Researcher: The target is a DUF1934 family protein from Gemella, possibly just one domain of it.
Target: MNIKIITYVDNKKLLSEKYDGIYIECDKKYILEYTDKNKKKYKIVIDKNKDNVSIIKEGNSMDISGAKSLSVYGTDYGVINLETKLLNVEKLERNNFVRFEIIYKLYFSKFDSQENKLQILININS
Starting nanobody: QVQLQESGGGLVQAGGSLRLSCAASGRTFSRYIIGWFRKAPGKEREFVAAIFPGQSTEYYADSVKGRFAFSRDNAKNTVYLQMNSLKPEDTAVYYCVARQLIITNGRFIGTPKYWGQGTQVTVSS

Structure prediction before any mutation:
């Protein structure tokens, strides 16, 4: 399946990326699996009740929920821990695609945060 | 755009101390990784230290660990590198570098690095 992910940071479009992957609807979850250009494996798990999103990179899970929670991020210089909070999850389904919109915050401090919006488009008939 | 202005370099005897400053203009540093790199004559540019936004997580090269200390003043858009117990091998041009920290999809997004013009540090024996 063709997967397109558009990333906004603080309401500014930052990236548009295309992947080959799979989309699976389970009883309580939506599951998206794909590989990036560097052969790194990603899994995005979206709870159907819209209260949690997990982003799993190479087996390491980052859980994003409605309560502030700690998430771990790797960088070229080391690992940083930032608090995250899920703001919104929307799904739109049509005959030939599924679209998700996921909005969450990353907190650098009590008063300074980054708002991420992910728009995920999955072509089902590819 | 971020413009960086370095200061505090100079000549110092071995065992002495210097404090480097890097002031930014144009944008707030609060979401930037700020680093120091150095270039000695005939050597490749090397990492010295970096400070992350938020909780002020700091990383140091092994060669400077315990001798150099990083600090940040977000109100002044300025970072400082306190360099203690200086050695002749610390002689180099020191560059301040700023890189915006953007994380999405569980990964750090590659962002442009903004480099200062450098400040000379010379440590005599």
């Amino acid at each position: 399946m063709n997967i397109k992910i558009i990333t906004y940071v603080d309401n500014k479009k930052l990236l548009s990326e295309k992947y080959d992957g799979i989309y699976i609807e389970c009883d309580k979850k939506y599951i998206l699996e794909y590989t990036d250009k560097n052969k790194k494996k990603y899994k995005i798990v979206i709870d159907k009740n819209k209260d949690n999103v997990s982003i799993i990179k190479e087996g390491n899970s980052m859980d994003i929920s409605g309560a502030k929670s700690l998430s771990v991020y790797g960088t070229d210089y080391g690992v940083i821990n930032l608090e995250t909070k899920l703001l919104n999850v929307e799904k739109l389904e049509r005959n030939n695609f599924v679209r998700f919109e996921i909005i969450y915050k990353l907190y650098f401090s009590k008063f300074d945060s980054q708002e991420n919006k992910l728009q995920i488009l999955i072509n089902i008939n590819s | 755009q971020v413009q960086l202005q370095e200061s505090g370099g100079g000549l110092v005897q071995a065992g002495g101390s210097l404090r480097l400053s890097c002031a930014a203009s144009g944008r707030t540093f609060s979401r930037y990784i700020i680093g120091w790199f150095r270039k000695a004559p005939g050597k490749e540019r090397e990492f010295v230290a970096a400070i992350f936004p938020g909780q002020s997580t700091e990383y140091y090269a092994d060669s400077v660990k315990g001798r150099f200390a990083f600090s940040r003043d977000n109100a002044k858009n300025t970072v400082y590198l306190q360099m203690n117990s200086l050695k002749p091998e610390d002689t180099a041009v020191y560059y301040c570098v700023a890189r915006q920290l953007i994380i999405t999809n569980g990964r750090f997004i590659g962002t442009p690095k903004y480099w200062g013009q450098g400040t000379q540090v010379t440590v005599s024996s």
What is the site like?

Modeller: Mostly strands, with a loop carrying Asp76 and Tyr77. Numbering is sequential along each chain, not an antibody scheme. Structures and binding changes alike are computed predictions for each variant, not measurements.

Researcher: Which way does affinity move with N105V, in CDR3?

Modeller: Downward, in the prediction. Asn105 grazes several target residues, including Ile55 and Leu118, while valine rests against Leu118. That looks reasonable, so the contacts don't explain the drop. The start remains the reference.

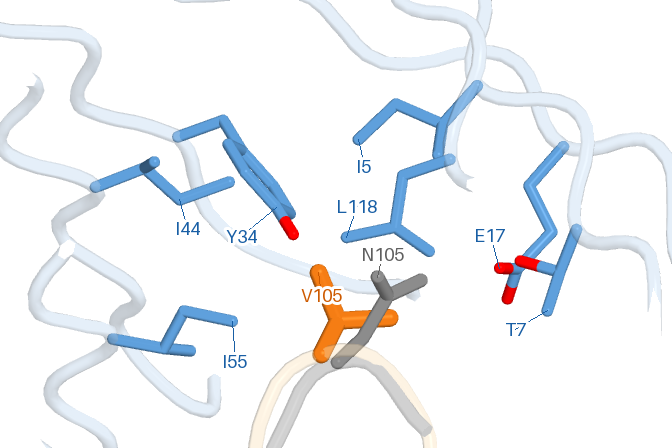
N105V near target Ile55 and Leu118, with the old side chain gray, the new one orange and target residues blue. The close-ups each come from a single predicted structure, whose polar contacts are dashed; the discussion ignores those that don't recur across predictions.

Researcher: Does I103A, also in CDR3, reduce binding?

Modeller: No, predicted binding increases, making this the reference. Alanine keeps isoleucine's contacts with target Tyr73 and Leu106, and its backbone hydrogen bonds to Gln114 and Asn116. The extra bulk seems unnecessary. Binder Phe52 also trades target Thr75 and Tyr77 for Leu82.

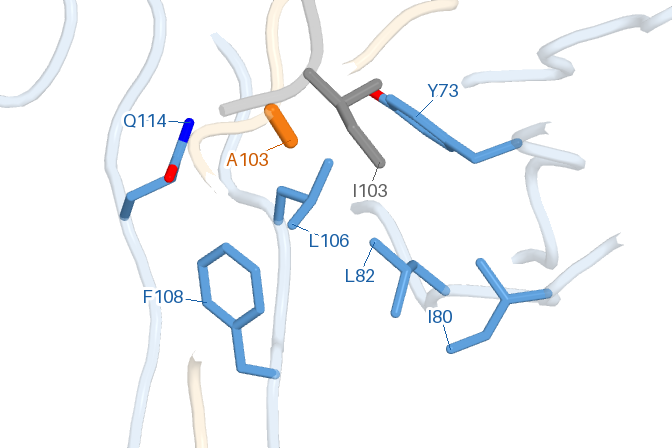
I103A with target Tyr73, Leu106 and Gln114.

Researcher: Would swapping the reference for I102L, next door, improve our hit?

Modeller: No, it's a large predicted setback. Ile102 only brushes target Leu14 and Gln114, yet leucine leaves no reliable pose. Those light contacts don't explain it; isoleucine's branching may help shape the loop.

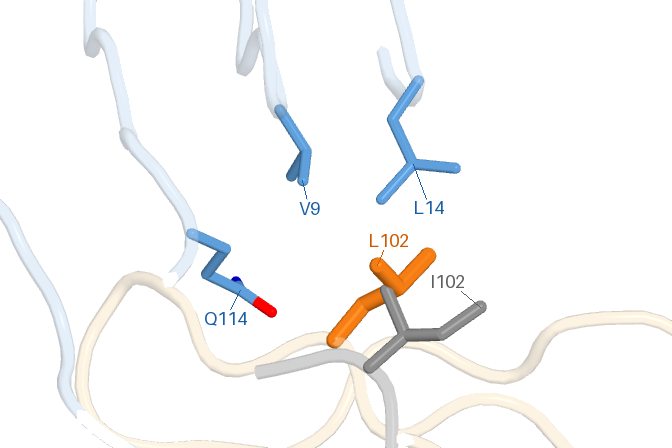
I102L with target Val9, Leu14 and Gln114.

Researcher: Can I order R31S, in CDR1, without worrying about losing binding?

Modeller: No, binding likely drops sharply. Arg31 forms a salt bridge with target Asp112, lies against Phe108 and hydrogen-bonds to the Ser113 backbone. Serine lacks that reach and charge, and the variant has no dependable placement.

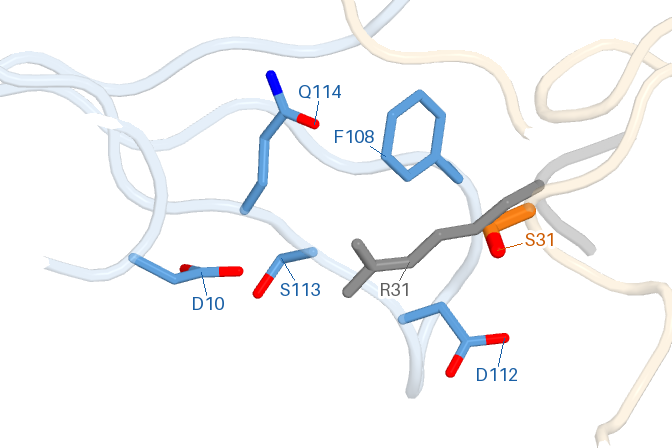
R31S with target Asp10, Phe108 and Asp112.

Researcher: Does the G106F variant, in CDR3, enhance binding?

Modeller: No, it reduces predicted binding. Gly106 skims the target, whereas phenylalanine presses against target Ile55, Ile56, Lys57 and Met62. But binder Arg107 loses its salt bridge to target Glu17, so the added bulk may disturb the loop.

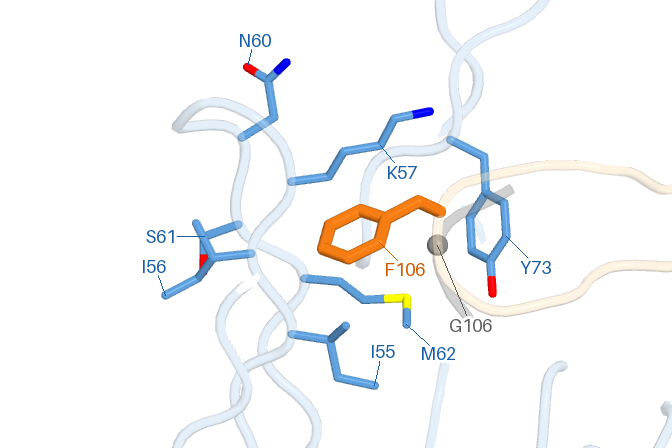
G106F with target Ile55, Lys57 and Met62.

Researcher: Before I put R31Y on the order sheet, does it hurt binding?

Modeller: Yes, predicted binding suffers badly, with no trustworthy pose. Tyrosine is large but can't replace the salt bridge to target Asp112. Together with serine, it suggests size alone can't substitute for arginine's charge and reach.

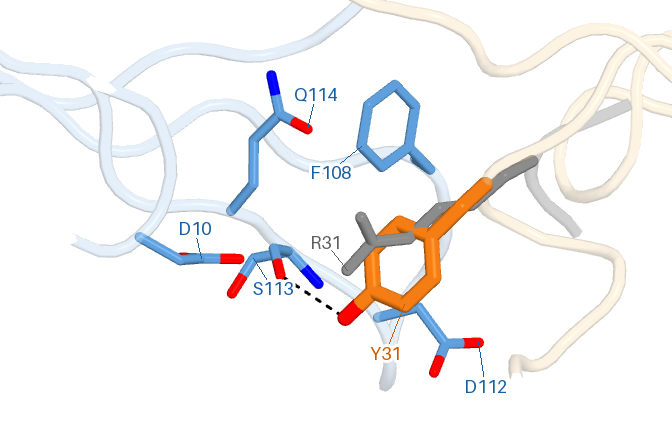
R31Y with target Asp10, Phe108 and Asp112.

Researcher: Where does affinity go with Q55N in CDR2, plus T104V and F108Y in CDR3?

Modeller: Downward, as modelled. Asn55 loses glutamine's hydrogen bonds to the target backbone at Tyr107 and Phe108. Val104 meets target Thr7 and Leu14 instead of Leu15, losing a backbone bond to Tyr73. Binder Phe108 touches target Tyr73, Thr75, Ile80 and Leu82; tyrosine keeps only Thr75. No single replacement can be blamed, and none is kept.

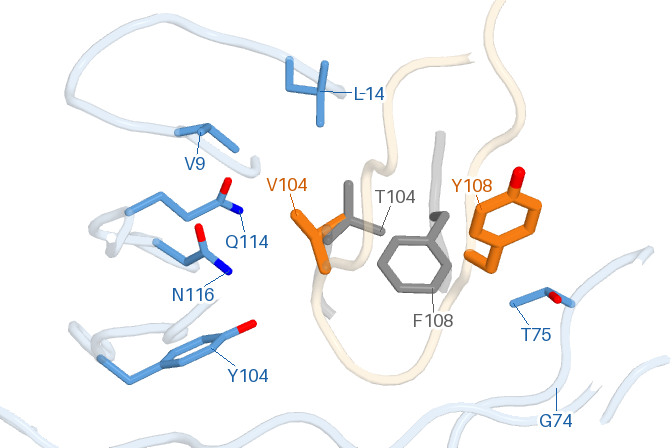
T104V and F108Y with target Leu14, Gly74 and Thr75.

Researcher: Do Q55N, T104V and N105V together reduce binding?

Modeller: No, predicted binding increases, and this becomes the reference. Asn55 now hydrogen-bonds to the target's Asn81 backbone. Val104 keeps target Leu15 and the Tyr73 backbone bond, and adds Thr7. Val105 gives up asparagine's hydrogen bonds to target Thr7 and Tyr104 but nestles against Tyr42, Ile55 and Leu118, a suitably hydrophobic patch. Each replacement appeared in a weaker variant earlier, so context seems to matter and the credit belongs to the set.

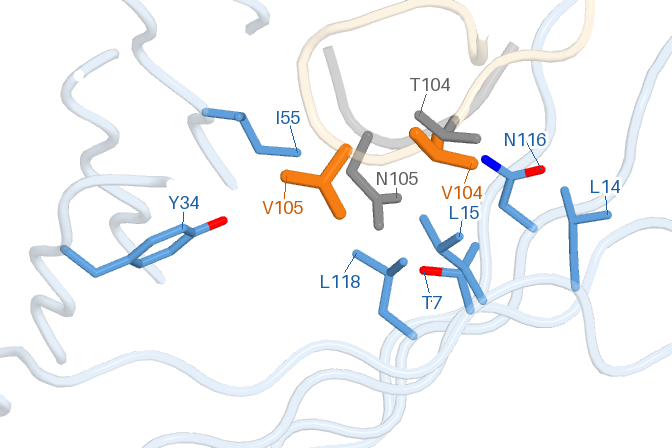
N105V and T104V with target Thr7, Leu15, Ile55 and Leu118.

Researcher: Would Y59R in CDR2, with G106D and I109R in CDR3, improve our hit?

Modeller: No, it's a major predicted setback, and the pose shifts. Tyr59 covers target Tyr77 to Val79 and bonds to the Val79 backbone; arginine merely grazes them. Asp106 touches target Tyr73 but loses glycine's backbone bond to Lys57. Arg109 abandons isoleucine's contact with target Leu14. Charges may suit these spots poorly, though their effects can't be separated.

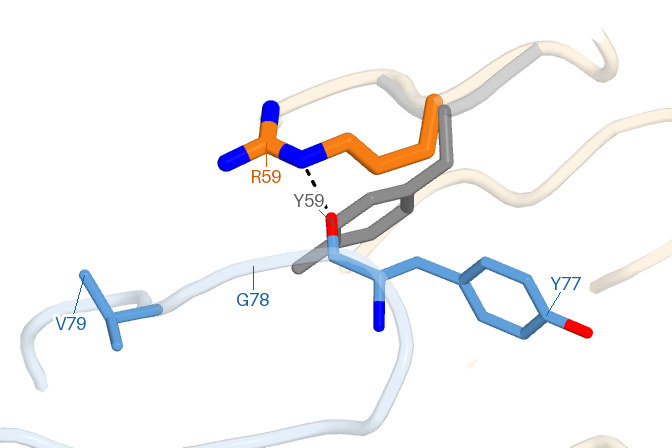
Y59R with target Tyr77, Gly78 and Val79, the old binder laid onto the new pose.

Researcher: Can I safely order S30A and I33N in CDR1, with T57A in CDR2?

Modeller: No, binding likely falls steeply. Ser30 and Thr57 touch the target only lightly in the reference, and the alanines add nothing. Ile33 sits against target Thr75 and Tyr77, while polar asparagine hardly reaches Tyr77. That lost packing is a plausible cause, though it isn't isolated.

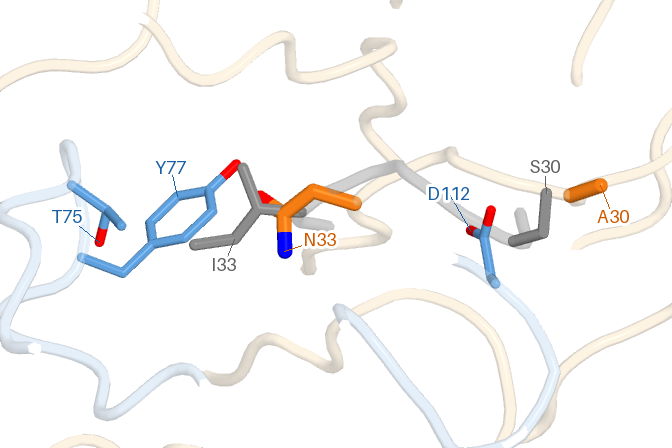
I33N and S30A with target Thr75, Tyr77 and Asp112.

Researcher: Does the variant with F52L and T57A in CDR2, plus V104I, enhance binding?

Modeller: No, it greatly reduces predicted binding. Leu52 keeps target Ile80 and gains Tyr77, but loses phenylalanine's contacts with Leu82 and Phe108. Ala57 has no lasting contact, and Ile104 lacks the backbone bond to target Tyr73. Binder Phe37 and Ala50 also leave target Tyr77, suggesting a widely disturbed fit.

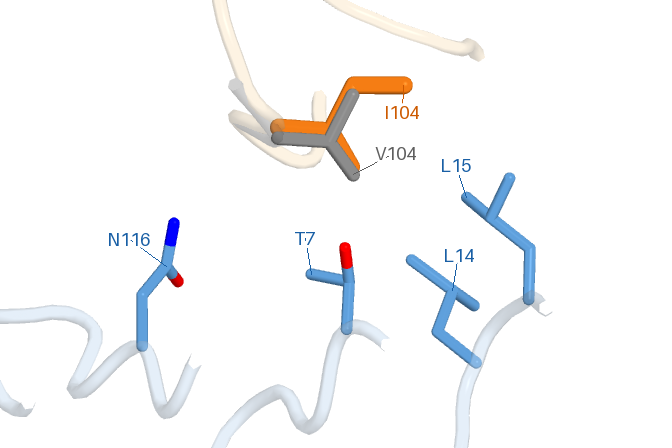
V104I with target Thr7, Leu14 and Leu15.

Researcher: Before I order F52Y, T57H and R107F together, do they hurt binding?

Modeller: Yes, severely in the prediction, which finds no convincing pose. Tyr52 adds a hydroxyl at a hydrophobic contact, His57 adds bulk, and Phe107 can't form the salt bridge to target Glu17. Any of these could contribute.

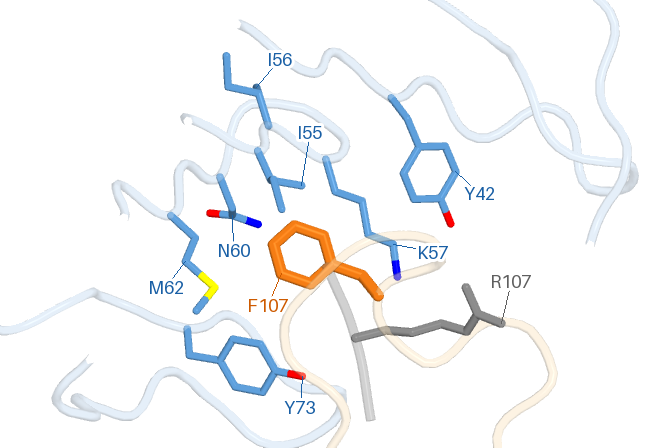
R107F with target Tyr42, Lys57 and Tyr73.

Researcher: Which way does affinity move with G106Q?

Modeller: Far downward in the prediction, with no settled pose. Gly106 makes a backbone hydrogen bond to target Lys57. Every variant with a side chain here fares worse, so the loop may need glycine's small size or flexibility.

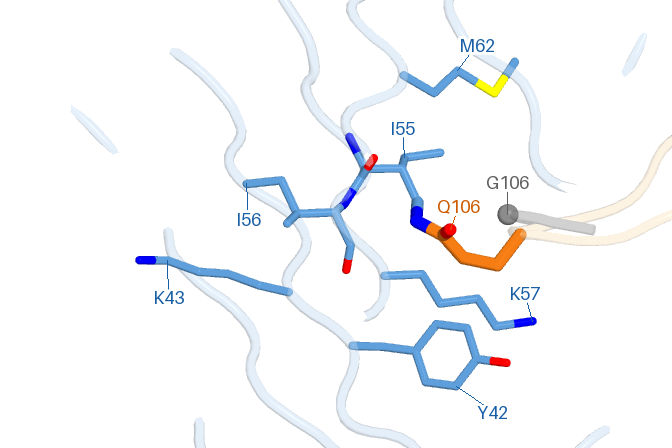
G106Q with target Ile55, Lys57 and Met62.

Researcher: Does P53A, in CDR2, reduce binding?

Modeller: No, predicted binding rises, and this is the new reference. Neither residue touches the target consistently, and binder Tyr59 even loses its packing against target Val79, so contacts don't explain the gain. Removing proline might let CDR2 relax.

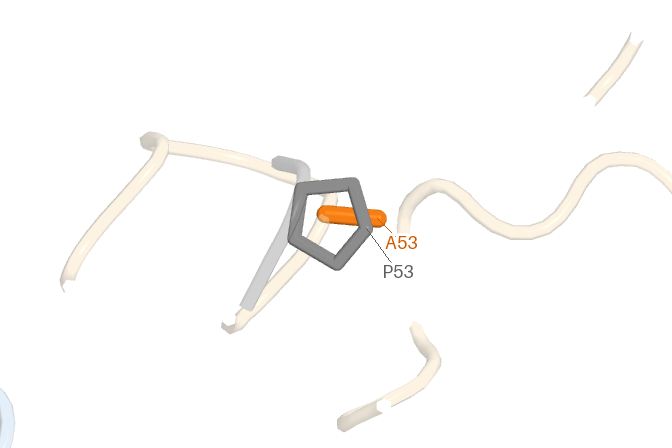
P53A, with no target residue close enough to be drawn.

Researcher: Would swapping to Y59V improve our hit?

Modeller: No, it's a large predicted setback. Tyr59 lies on target Tyr77 and Gly78 and hydrogen-bonds to the Val79 backbone. Valine makes only glancing contact, as arginine did, suggesting the ring and hydroxyl suit this spot.

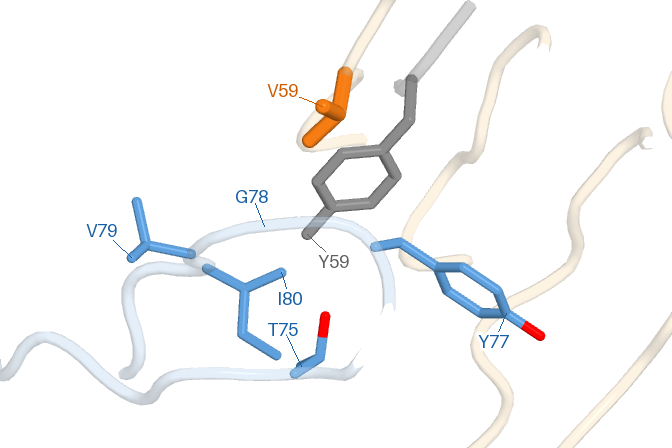
Y59V with target Tyr77, Gly78 and Val79.

Researcher: Can I order R107V without worrying about losing binding?

Modeller: No, expect a large drop. Valine loses the salt bridge to target Glu17 and only skims Lys57 and Tyr73. Binder Arg31 also loses its bridge to target Asp10. The charge at binder position 107 probably helps anchor CDR3.

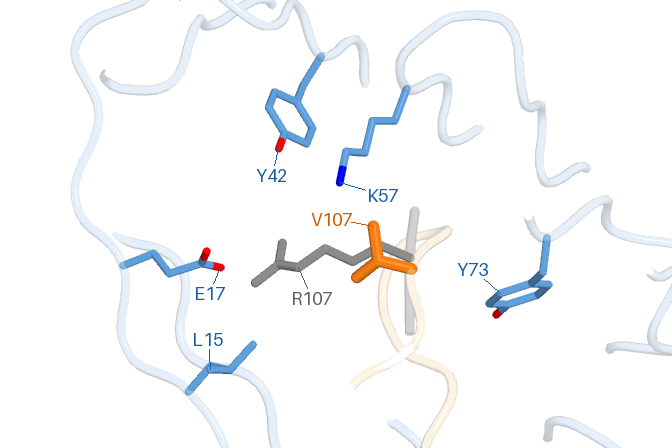
R107V with target Glu17, Lys57 and Tyr73.

Researcher: Which design is best overall?

Modeller: The one carrying P53A, Q55N, I103A, T104V and N105V. It is predicted to bind far better than the start, with a confidently modelled interface.
Final nanobody: QVQLQESGGGLVQAGGSLRLSCAASGRTFSRYIIGWFRKAPGKEREFVAAIFAGNSTEYYADSVKGRFAFSRDNAKNTVYLQMNSLKPEDTAVYYCVARQLIAVVGRFIGTPKYWGQGTQVTVSS

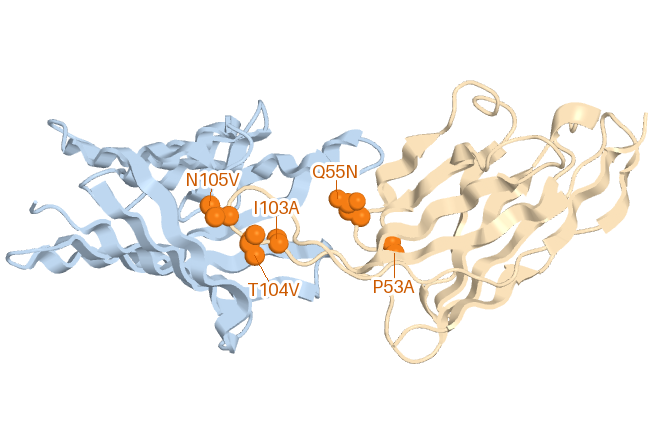
The whole final complex, with the target pale blue, the binder pale orange and side chains that differ from the start as orange spheres.

Researcher: What does this target want from a binder?

Modeller: The predictions favor positive charges facing its acidic residues: binder Arg31 at Asp10 and Asp112, and Arg107 at Glu17. Binder Arg99 and Lys113 also pair with target Asp76, though neither is varied. Around target Thr75 to Leu82, they favor hydrophobic and aromatic side chains: binder Ile33, Phe52, Tyr59 and Phe108, with framework Phe37 and Phe47 against target Tyr77.

Along the strands, they favor a compact CDR3 that makes backbone hydrogen bonds, with Ile102, Ala103, Gly106 and valines at 104 and 105, the valines supported only as a set with Asn55. In CDR2, alanine is preferred to proline at 53. They argue against removing Arg31 or Arg107, shrinking Tyr59, putting leucine at 102 or adding a side chain at 106.